# Editing a nanobody against kinase-associated lipoprotein B

A helical proline, with a tyrosine on one side and an aspartate on the other, is the landmark of this site on kinase-associated lipoprotein B from Brevibacillus. The binder is a nanobody, numbered sequentially along its chain rather than by an antibody scheme.

Target sequence: MSERSLQLGDIVTVRHRTGEYISEIIELTPSKALVKTLAVLTHPTQGDLHNLYETNVPLFHQRKAMAFLEKVYVPTAVLQPYSGEGVPSYPDSLQQALQKLEEQLRERGDEYANLALHQLTQLREEYFS

Starting nanobody: QLQLVESGGGLVQAGGSMRLSCAASGTDYFEFVGWHRQAPGKQRELVARIAGSSTKYDDSVKGRFTISRDNTKNTVYLQMNSLKVEDTAVYYCAAADPRGVIFKESALKYWGQGTQVTVSS

In silico complex, binder last:
């Protein structure tokens, strides 16, 4: 049995629609896996998925993080073993991921960043009081 | 399936202390929990809440009450110090659906049966 092989119950990192998460494998085949979200490492980029960092788009989308325990199918090839010391609590991870993205956008400081920060302000109110 | 059981209530003299416990079963995840109270003839009100490591308190209990979580993650406590007659109420714990992303008072869906706290003068 190889310790490097992925198996059911393994904790992995996964990038999905510009977000990055710590997840648990709950189904696994050679080609695809079903994973369950445990924590947020990177909050999704705001705006259009196909026109990243663009302001001149038909609709500037607000994009939520995947919910705690939300399940998604992903290609098995995109899974990476999680090597962290533990899985942070979901509310703490979401707060930290939001803060990190907000800081990056404030440093960027352009028109895109202003639109994205507006969306994150609305999301923060929806996530937290 | 998430079930919450409060314990630790009873009679205490004003100025005294009491610790309430909220034990959860039916989930490994117990991330957003609030303590509420309802005095006779009054509406239920939030006393304290915890989400991950973040805590918030009603102004009437700040500095006197402390919400905390067991490191094993399935029990939340309310330590009540310097109790006043006005703290007399039935105390309820409540939890959010563990499958959510919303950490606001409005997300609390699961409620215990309550435990009576009576503060005598």
């Amino acid at each position: 049995m190889s310790e490097r092989s992925l198996q059911l119950g393994d904790i992995v990192t996964v990038r999905h629609r510009t977000g990055e998460y710590i997840s648990e494998i709950i189904e696994l085949t050679p080609s695809k896996a079903l994973v369950k979200t445990l924590a947020v490492l990177t909050h999704p980029t705001q705006g259009d998925l196909h026109n990243l960092y663009e302001t001149n788009v038909p609709l500037f989308h607000q994009r939520k993080a995947m919910a705690f325990l939300e399940k998604v199918y992903v290609p098995t090839a995109v899974l990476q073993p999680y090597s962290g010391e533990g899985v942070p609590s979901y509310p703490d991870s979401l707060q930290q991921a939001l803060q990190k993205l907000e800081e990056q956008l404030r440093e960027r400081g352009d028109e895109y960043a202003n639109l994205a920060l507006h969306q994150l302000t609305q999301l923060r109110e929806e996530y937290f009081s | 399936q998430l079930q919450l059981v409060e314990s630790g209530g009873g009679l205490v003299q004003a100025g005294g202390s009491m610790r309430l416990s909220c034990a959860a079963s039916g989930t490994d995840y117990f991330e957003f929990v609030g303590w509420h109270r309802q005095a006779p003839g009054k509406q239920r009100e939030l006393v304290a809440r915890i989400a991950g490591s973040s805590t918030k308190y009603d102004d009437s209990v700040k500095g006197r009450f402390t919400i905390s979580r067991d490191n094993t993650k399935n029990t939340v406590y309310l330590q009540m110090n310097s109790l006043k007659v006005e703290d007399t109420a039935v105390y309820y714990c409540a939890a959010a659906d563990p499958r959510g992303v919303i950490f606001k008072e409005s997300a609390l869906k699961y409620w215990g049966q309550g435990t009576q706290v009576t503060v005598s003068s």

In the starting design, the binder's Glu31, Ala51 and Phe103 gather around that proline, target Pro91. They come from the three binding loops, CDR1, CDR2 and CDR3 respectively. The nanobody also reaches a target loop carrying Phe68 and Leu69, and the end of the target chain, from Tyr127 to Ser129.

All structures and outcomes here are computed predictions, and none has been tested by experiment. Each trial edits the baseline, meaning the best design so far, and is compared with it.

## Trial 1: Arg99Asp/Lys104Asp

Problem: What happens when two positively charged CDR3 residues both become aspartate?

Solution: The variant is expected to be a much weaker binder. In the baseline, Arg99 rests against target Leu69, and Lys104 against target Phe128 and Ser129. After the edits, the nanobody cannot be placed reliably. Short aspartates may fail to replace the long carbon stems that meet these residues, but neither edit can be blamed individually.

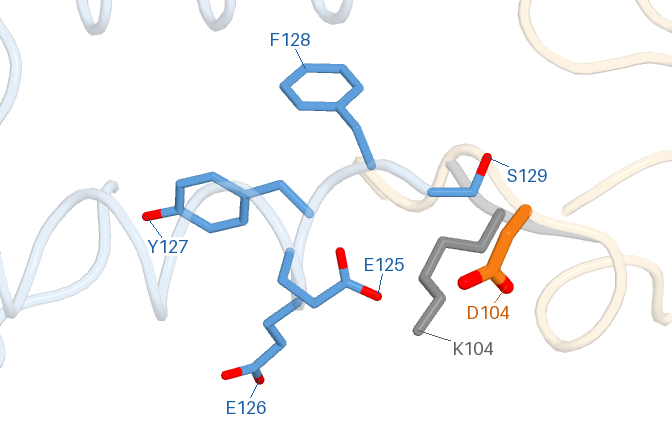
Lys104Asp, overlaid on the baseline pose, near target Glu125 to Ser129, with the old side chain gray, the new one orange and the target's residues blue. Only one of the repeated predictions is pictured each time, with dashes for its possible hydrogen bonds; the description keeps to bonds found in a majority of the models.

## Trial 2: Phe103Leu

Problem: How does the design respond to leucine in place of this CDR3 phenylalanine?

Solution: The calculation disfavors the edit. Phe103 nestles among target Tyr90, Pro91 and Phe128, while its backbone hydrogen-bonds to that of target Tyr127. With leucine, the binding arrangement is uncertain. Leucine is also hydrophobic, so the ring's size and flat shape probably matter.

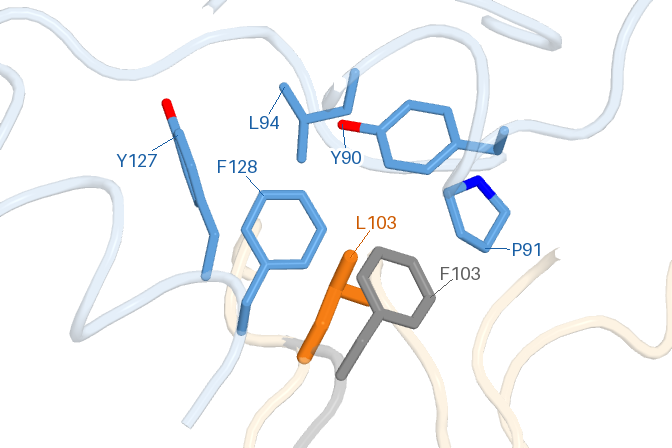
Phe103Leu among target Tyr90, Pro91, Leu94, Tyr127 and Phe128.

## Trial 3: Gly100Thr

Problem: What follows from giving this CDR3 glycine a small, branched side chain?

Solution: The edit is predicted to be deleterious, and the starting design remains the baseline. Gly100 makes a backbone-to-backbone hydrogen bond with target Phe68, whereas the variant has no dependable placement. Threonine has the backbone atoms for the same bond, so the contacts do not explain the result.

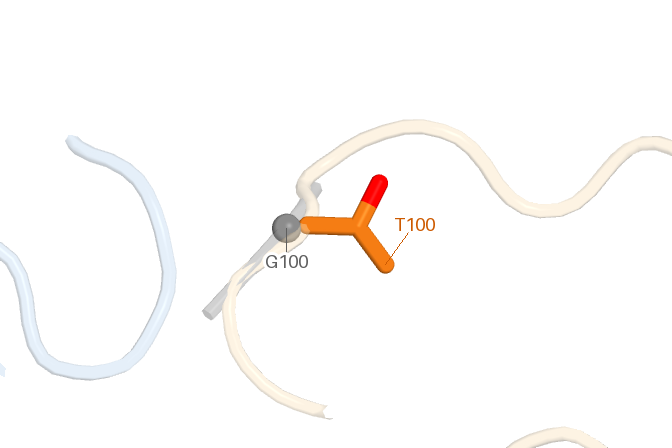
Gly100Thr, with no target residue near enough to be drawn.

## Trial 4: Ala51Leu/Arg99Glu

Problem: What comes of a larger hydrophobic residue in CDR2 together with a charge reversal in CDR3?

Solution: This pair is favored by the calculation and becomes the baseline. Leu51 keeps alanine's contact with target Pro91 and extends to target Phe128. Glu99 lies against target Leu69, as arginine did. Elsewhere, binder Ile102 gains contact with target Glu126, and binder Lys104 loses contact with Phe128.

Fuller coverage of the hydrophobic patch by leucine is a plausible cause, although the edits were not tested apart. A negative charge at position 99 is evidently tolerable here, so that charge alone is an unlikely explanation for trial 1.

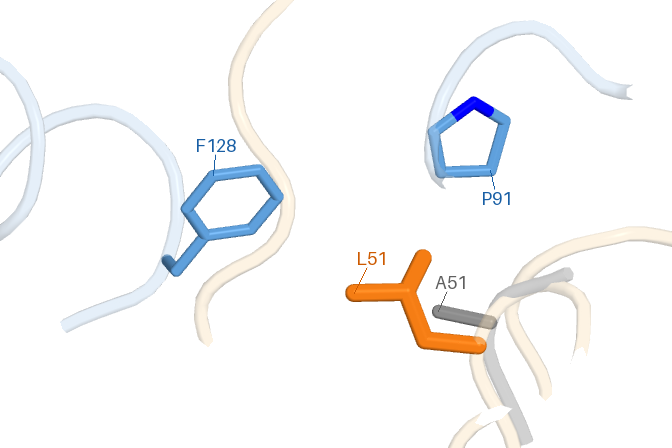
Ala51Leu beside target Pro91 and Phe128.

## Trial 5: Phe103Ala

Problem: What is the effect of trimming the CDR3 phenylalanine to a methyl group?

Solution: A far weaker binder is expected. In the current baseline, Phe103 touches target Leu94 as well as Tyr90, Pro91 and Phe128, and retains its backbone bond to Tyr127. Alanine yields no convincing complex, presumably because it leaves this hydrophobic hollow unfilled.

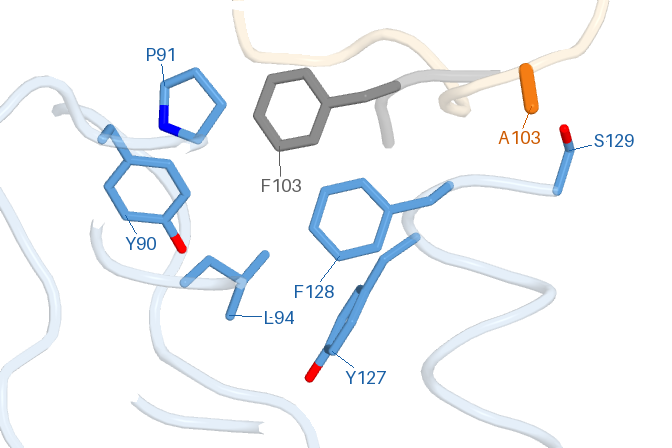
Phe103Ala, overlaid on the baseline pose, near target Tyr90, Pro91, Leu94 and Phe128.

## Trial 6: Phe103Leu

Problem: How does leucine at position 103 fare with Leu51 and Glu99 present?

Solution: It is strongly disfavored by the calculation. Without the ring against target Tyr90, Pro91, Leu94 and Phe128, the nanobody's position is again unresolved. Binder Leu51 touches part of the same patch but apparently cannot compensate.

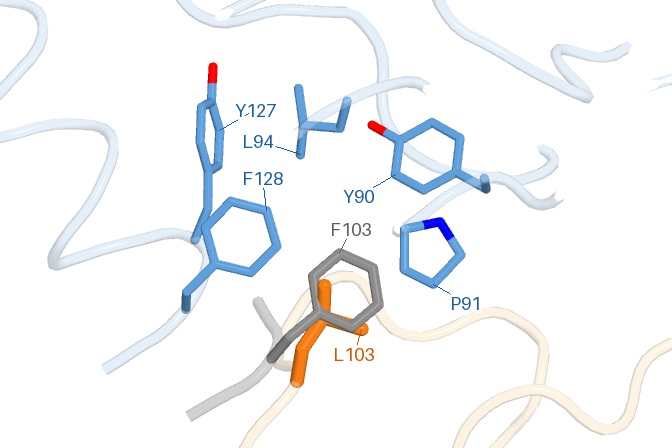
Phe103Leu with target Tyr90, Pro91, Leu94, Tyr127 and Phe128.

## Trial 7: Tyr29Asp/Leu51Asp

Problem: What happens when aspartate enters both CDR1 and CDR2?

Solution: The pair is predicted to be highly deleterious. Baseline Tyr29 leans on target Phe68 and Leu69, and Leu51 covers target Pro91 and Phe128. No trustworthy arrangement emerges for the variant. Burying a charge against nonpolar groups is costly, which could explain a loss at either position.

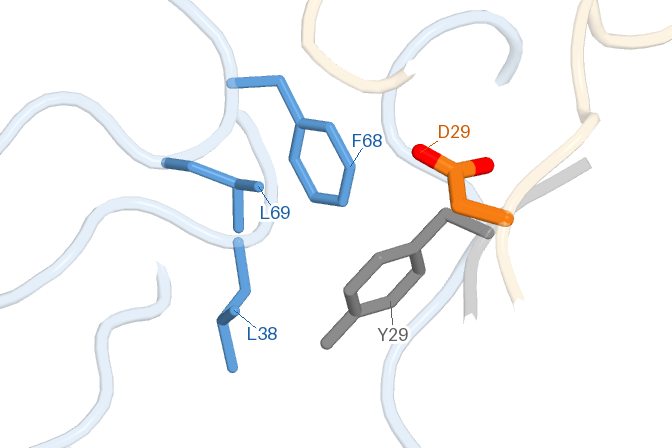
Tyr29Asp, overlaid on the baseline pose, near target Leu38, Phe68 and Leu69.

## Trial 8: Tyr29Val/Ser53Asn

Problem: How do valine in CDR1 and asparagine in CDR2 affect the design?

Solution: The result is expected to be a much weaker binder. In the baseline, Tyr29 meets target Phe68 and Leu69, while Ser53 hydrogen-bonds to target Asp92, partly through backbone. The variant's contacts cannot be assigned with confidence. Valine may be too short, asparagine may disturb the geometry at Asp92, or both.

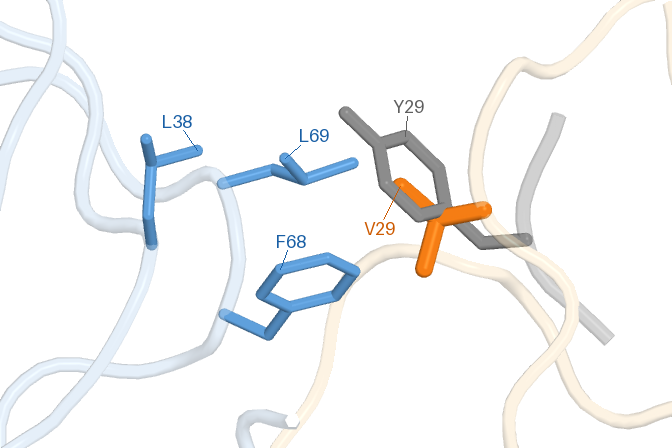
Tyr29Val beside target Leu38, Phe68 and Leu69.

## Trial 9: Ser53Asn/Gly100Asp

Problem: What if the same CDR2 asparagine is paired with aspartate in CDR3?

Solution: The calculation disfavors this combination by a wide margin. Both original residues form hydrogen bonds, Ser53 with target Asp92 and Gly100 with target Phe68, and the edited nanobody has no clear docking position. Such bonds depend on precise geometry, which either larger side chain might upset.

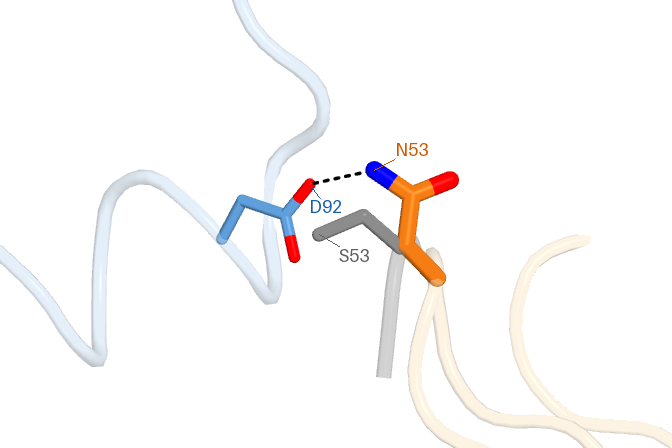
Ser53Asn next to target Asp92.

## Trial 10: Tyr29Leu/Pro98Thr

Problem: What results from leucine in CDR1 plus threonine in place of the CDR3 proline?

Solution: These edits are predicted to be deleterious. Leu29 makes no consistent target contact, giving up tyrosine's hold on target Phe68 and Leu69. Pro98 only grazed Phe68, and Thr98 merely brushes Phe68 and Leu69. Binder Ile102 also parts from target Glu126. The lost tyrosine packing is a likely contributor, though removing proline may also loosen CDR3.

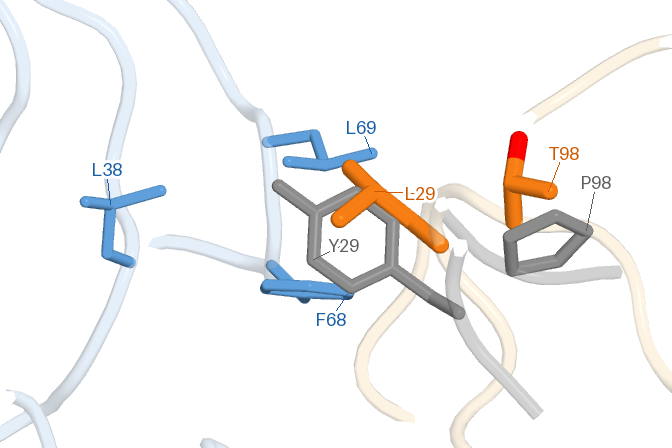
Tyr29Leu/Pro98Thr near target Leu38, Phe68 and Leu69.

## Trial 11: Tyr29Asn/Gly100Ser

Problem: How do small, uncharged polar residues perform at these CDR1 and CDR3 positions?

Solution: Together they are heavily disfavored by the calculation. Tyr29 and Gly100 both engage target Phe68, through packing and a backbone bond respectively, and the variant's binding mode is undetermined. Asparagine probably substitutes poorly for a broad ring, but serine's share is unknown.

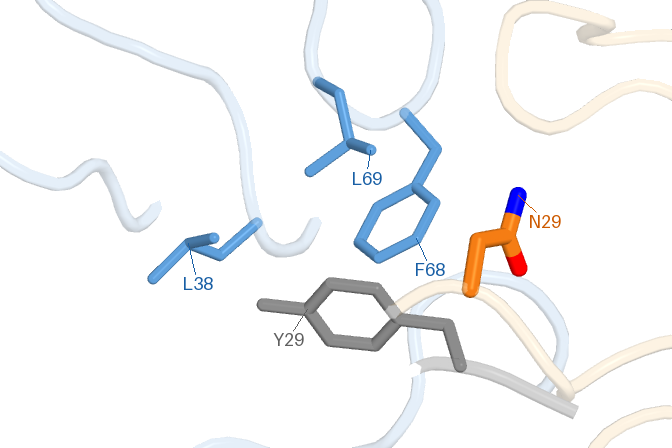
Tyr29Asn with target Leu38, Phe68 and Leu69.

## Trial 12: Phe103Gln

Problem: What does a polar amide do at position 103 of CDR3?

Solution: Glutamine is predicted to be severely deleterious. Phenylalanine's contacts with target Tyr90, Pro91, Leu94 and Phe128 give way to an ill-defined complex. A flexible amide that seeks hydrogen bonds seems a poor match for this largely nonpolar hollow.

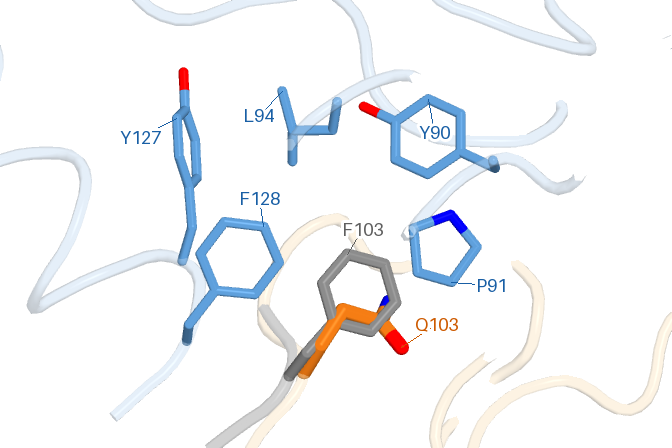
Phe103Gln among target Tyr90, Pro91, Leu94, Tyr127 and Phe128.

## Trial 13: Phe103Trp

Problem: How does a larger aromatic side chain compare at the same position?

Solution: The tryptophan variant is expected to be a far weaker binder, so the trial 4 design stays the baseline. Phenylalanine fits between target Tyr90, Pro91, Leu94 and Phe128, but no reliable fit is found with tryptophan. Alongside alanine, leucine and glutamine, this suggests that the hollow selects for size and shape as well as hydrophobicity.

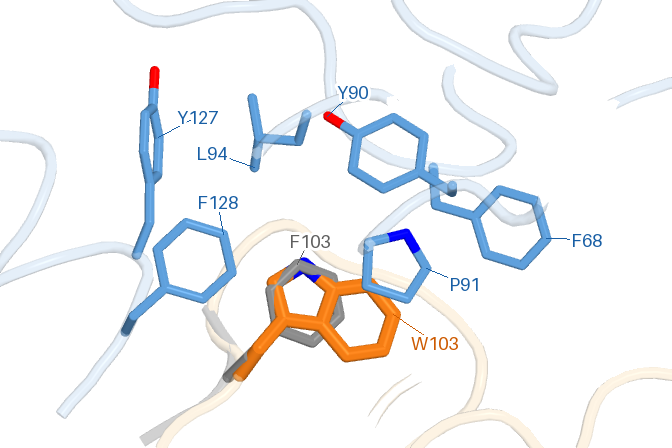
Phe103Trp with target Phe68, Tyr90, Pro91, Leu94, Tyr127 and Phe128.

## Trial 14: Gly100Thr

Problem: How does threonine at this CDR3 position fare in a baseline carrying Leu51 and Glu99?

Solution: Here it is predicted to be beneficial, and it is carried forward. Thr100 makes the same backbone bond to target Phe68 as glycine, so the contacts offer no explanation for the gain. The identical edit was disfavored in trial 3, showing that its effect depends on Leu51, Glu99 or both. Perhaps threonine stiffens a loop shape that those edits make accessible.

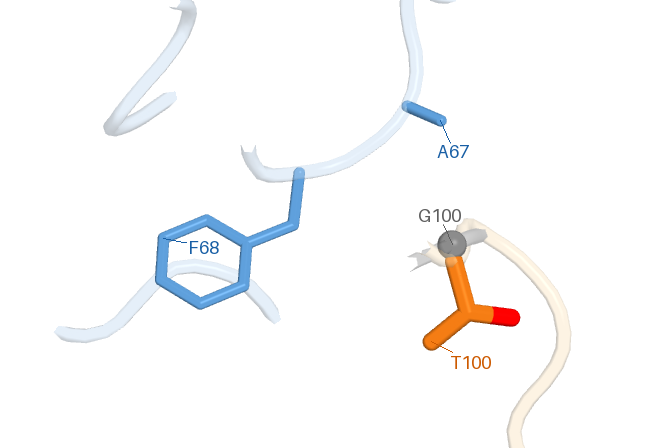
Gly100Thr beside target Ala67 and Phe68.

## Trial 15: Phe30Leu/Ile102Tyr

Problem: What happens when CDR1 gives up an aromatic ring and CDR3 acquires one?

Solution: The variant is expected to be a much stronger binder, and both edits are kept. Tyr102 preserves isoleucine's packing against target Glu126 and adds a hydrogen bond to target Lys64. Position 30 has no lasting target contact before or after. Binder Glu31 now also meets target Phe68, and binder Glu99 reaches target Glu70.

Tyrosine plausibly suits this charged spot by combining a packing surface with a hydroxyl group. Leu30 might instead help by reshaping CDR1, so the credit belongs to the pair.

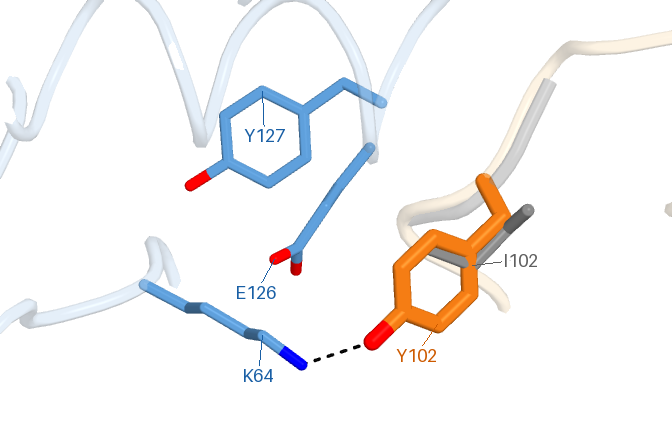
Ile102Tyr near target Lys64, Glu126 and Tyr127.

## The resulting design

The best design overall is that of trial 15, carrying Phe30Leu/Ala51Leu/Arg99Glu/Gly100Thr/Ile102Tyr. The calculation strongly favors it over the start and predicts its interface with confidence.

Final nanobody: QLQLVESGGGLVQAGGSMRLSCAASGTDYLEFVGWHRQAPGKQRELVARILGSSTKYDDSVKGRFTISRDNTKNTVYLQMNSLKVEDTAVYYCAAADPETVYFKESALKYWGQGTQVTVSS

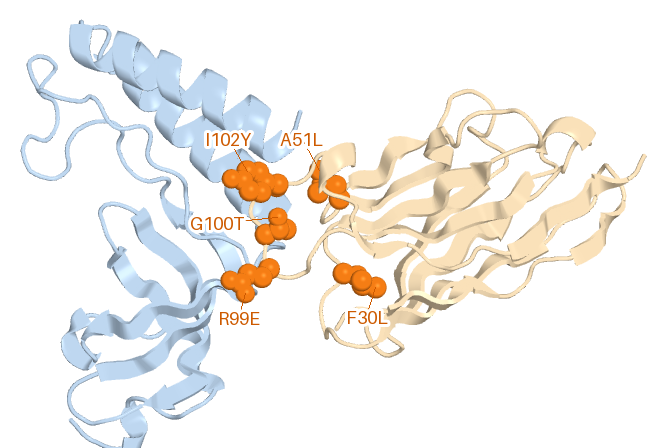
The whole final complex, with the target pale blue, the binder pale orange and side chains that differ from the start as orange spheres.

## What this target wants from a binder

The predictions most clearly favor phenylalanine at binder position 103, seated among target Tyr90, Pro91, Leu94 and Phe128. Nearby, the preferred design has hydrophobic Leu51 over target Pro91 and Phe128, and Val101, which was never varied, against target Ala67, Tyr90 and Tyr127.

Along the target loop from Phe68 to Glu70, they favor aromatic Tyr29, a long side chain such as Glu99, and a backbone hydrogen bond from position 100. Threonine is preferred there only with Leu51 and Glu99 present. The untested binder Glu31 spans target Phe68 and Pro91. For polar contacts, the favored design pairs small Ser53 with target Asp92 and Tyr102 with target Lys64, while Lys104 rests on target Ser129.

The predictions argue against smaller, polar or bulkier replacements for Phe103. They also discourage removing the ring at 29, placing asparagine at 53, or setting aspartate against hydrophobic patches, although these lessons come from paired edits and are less certain.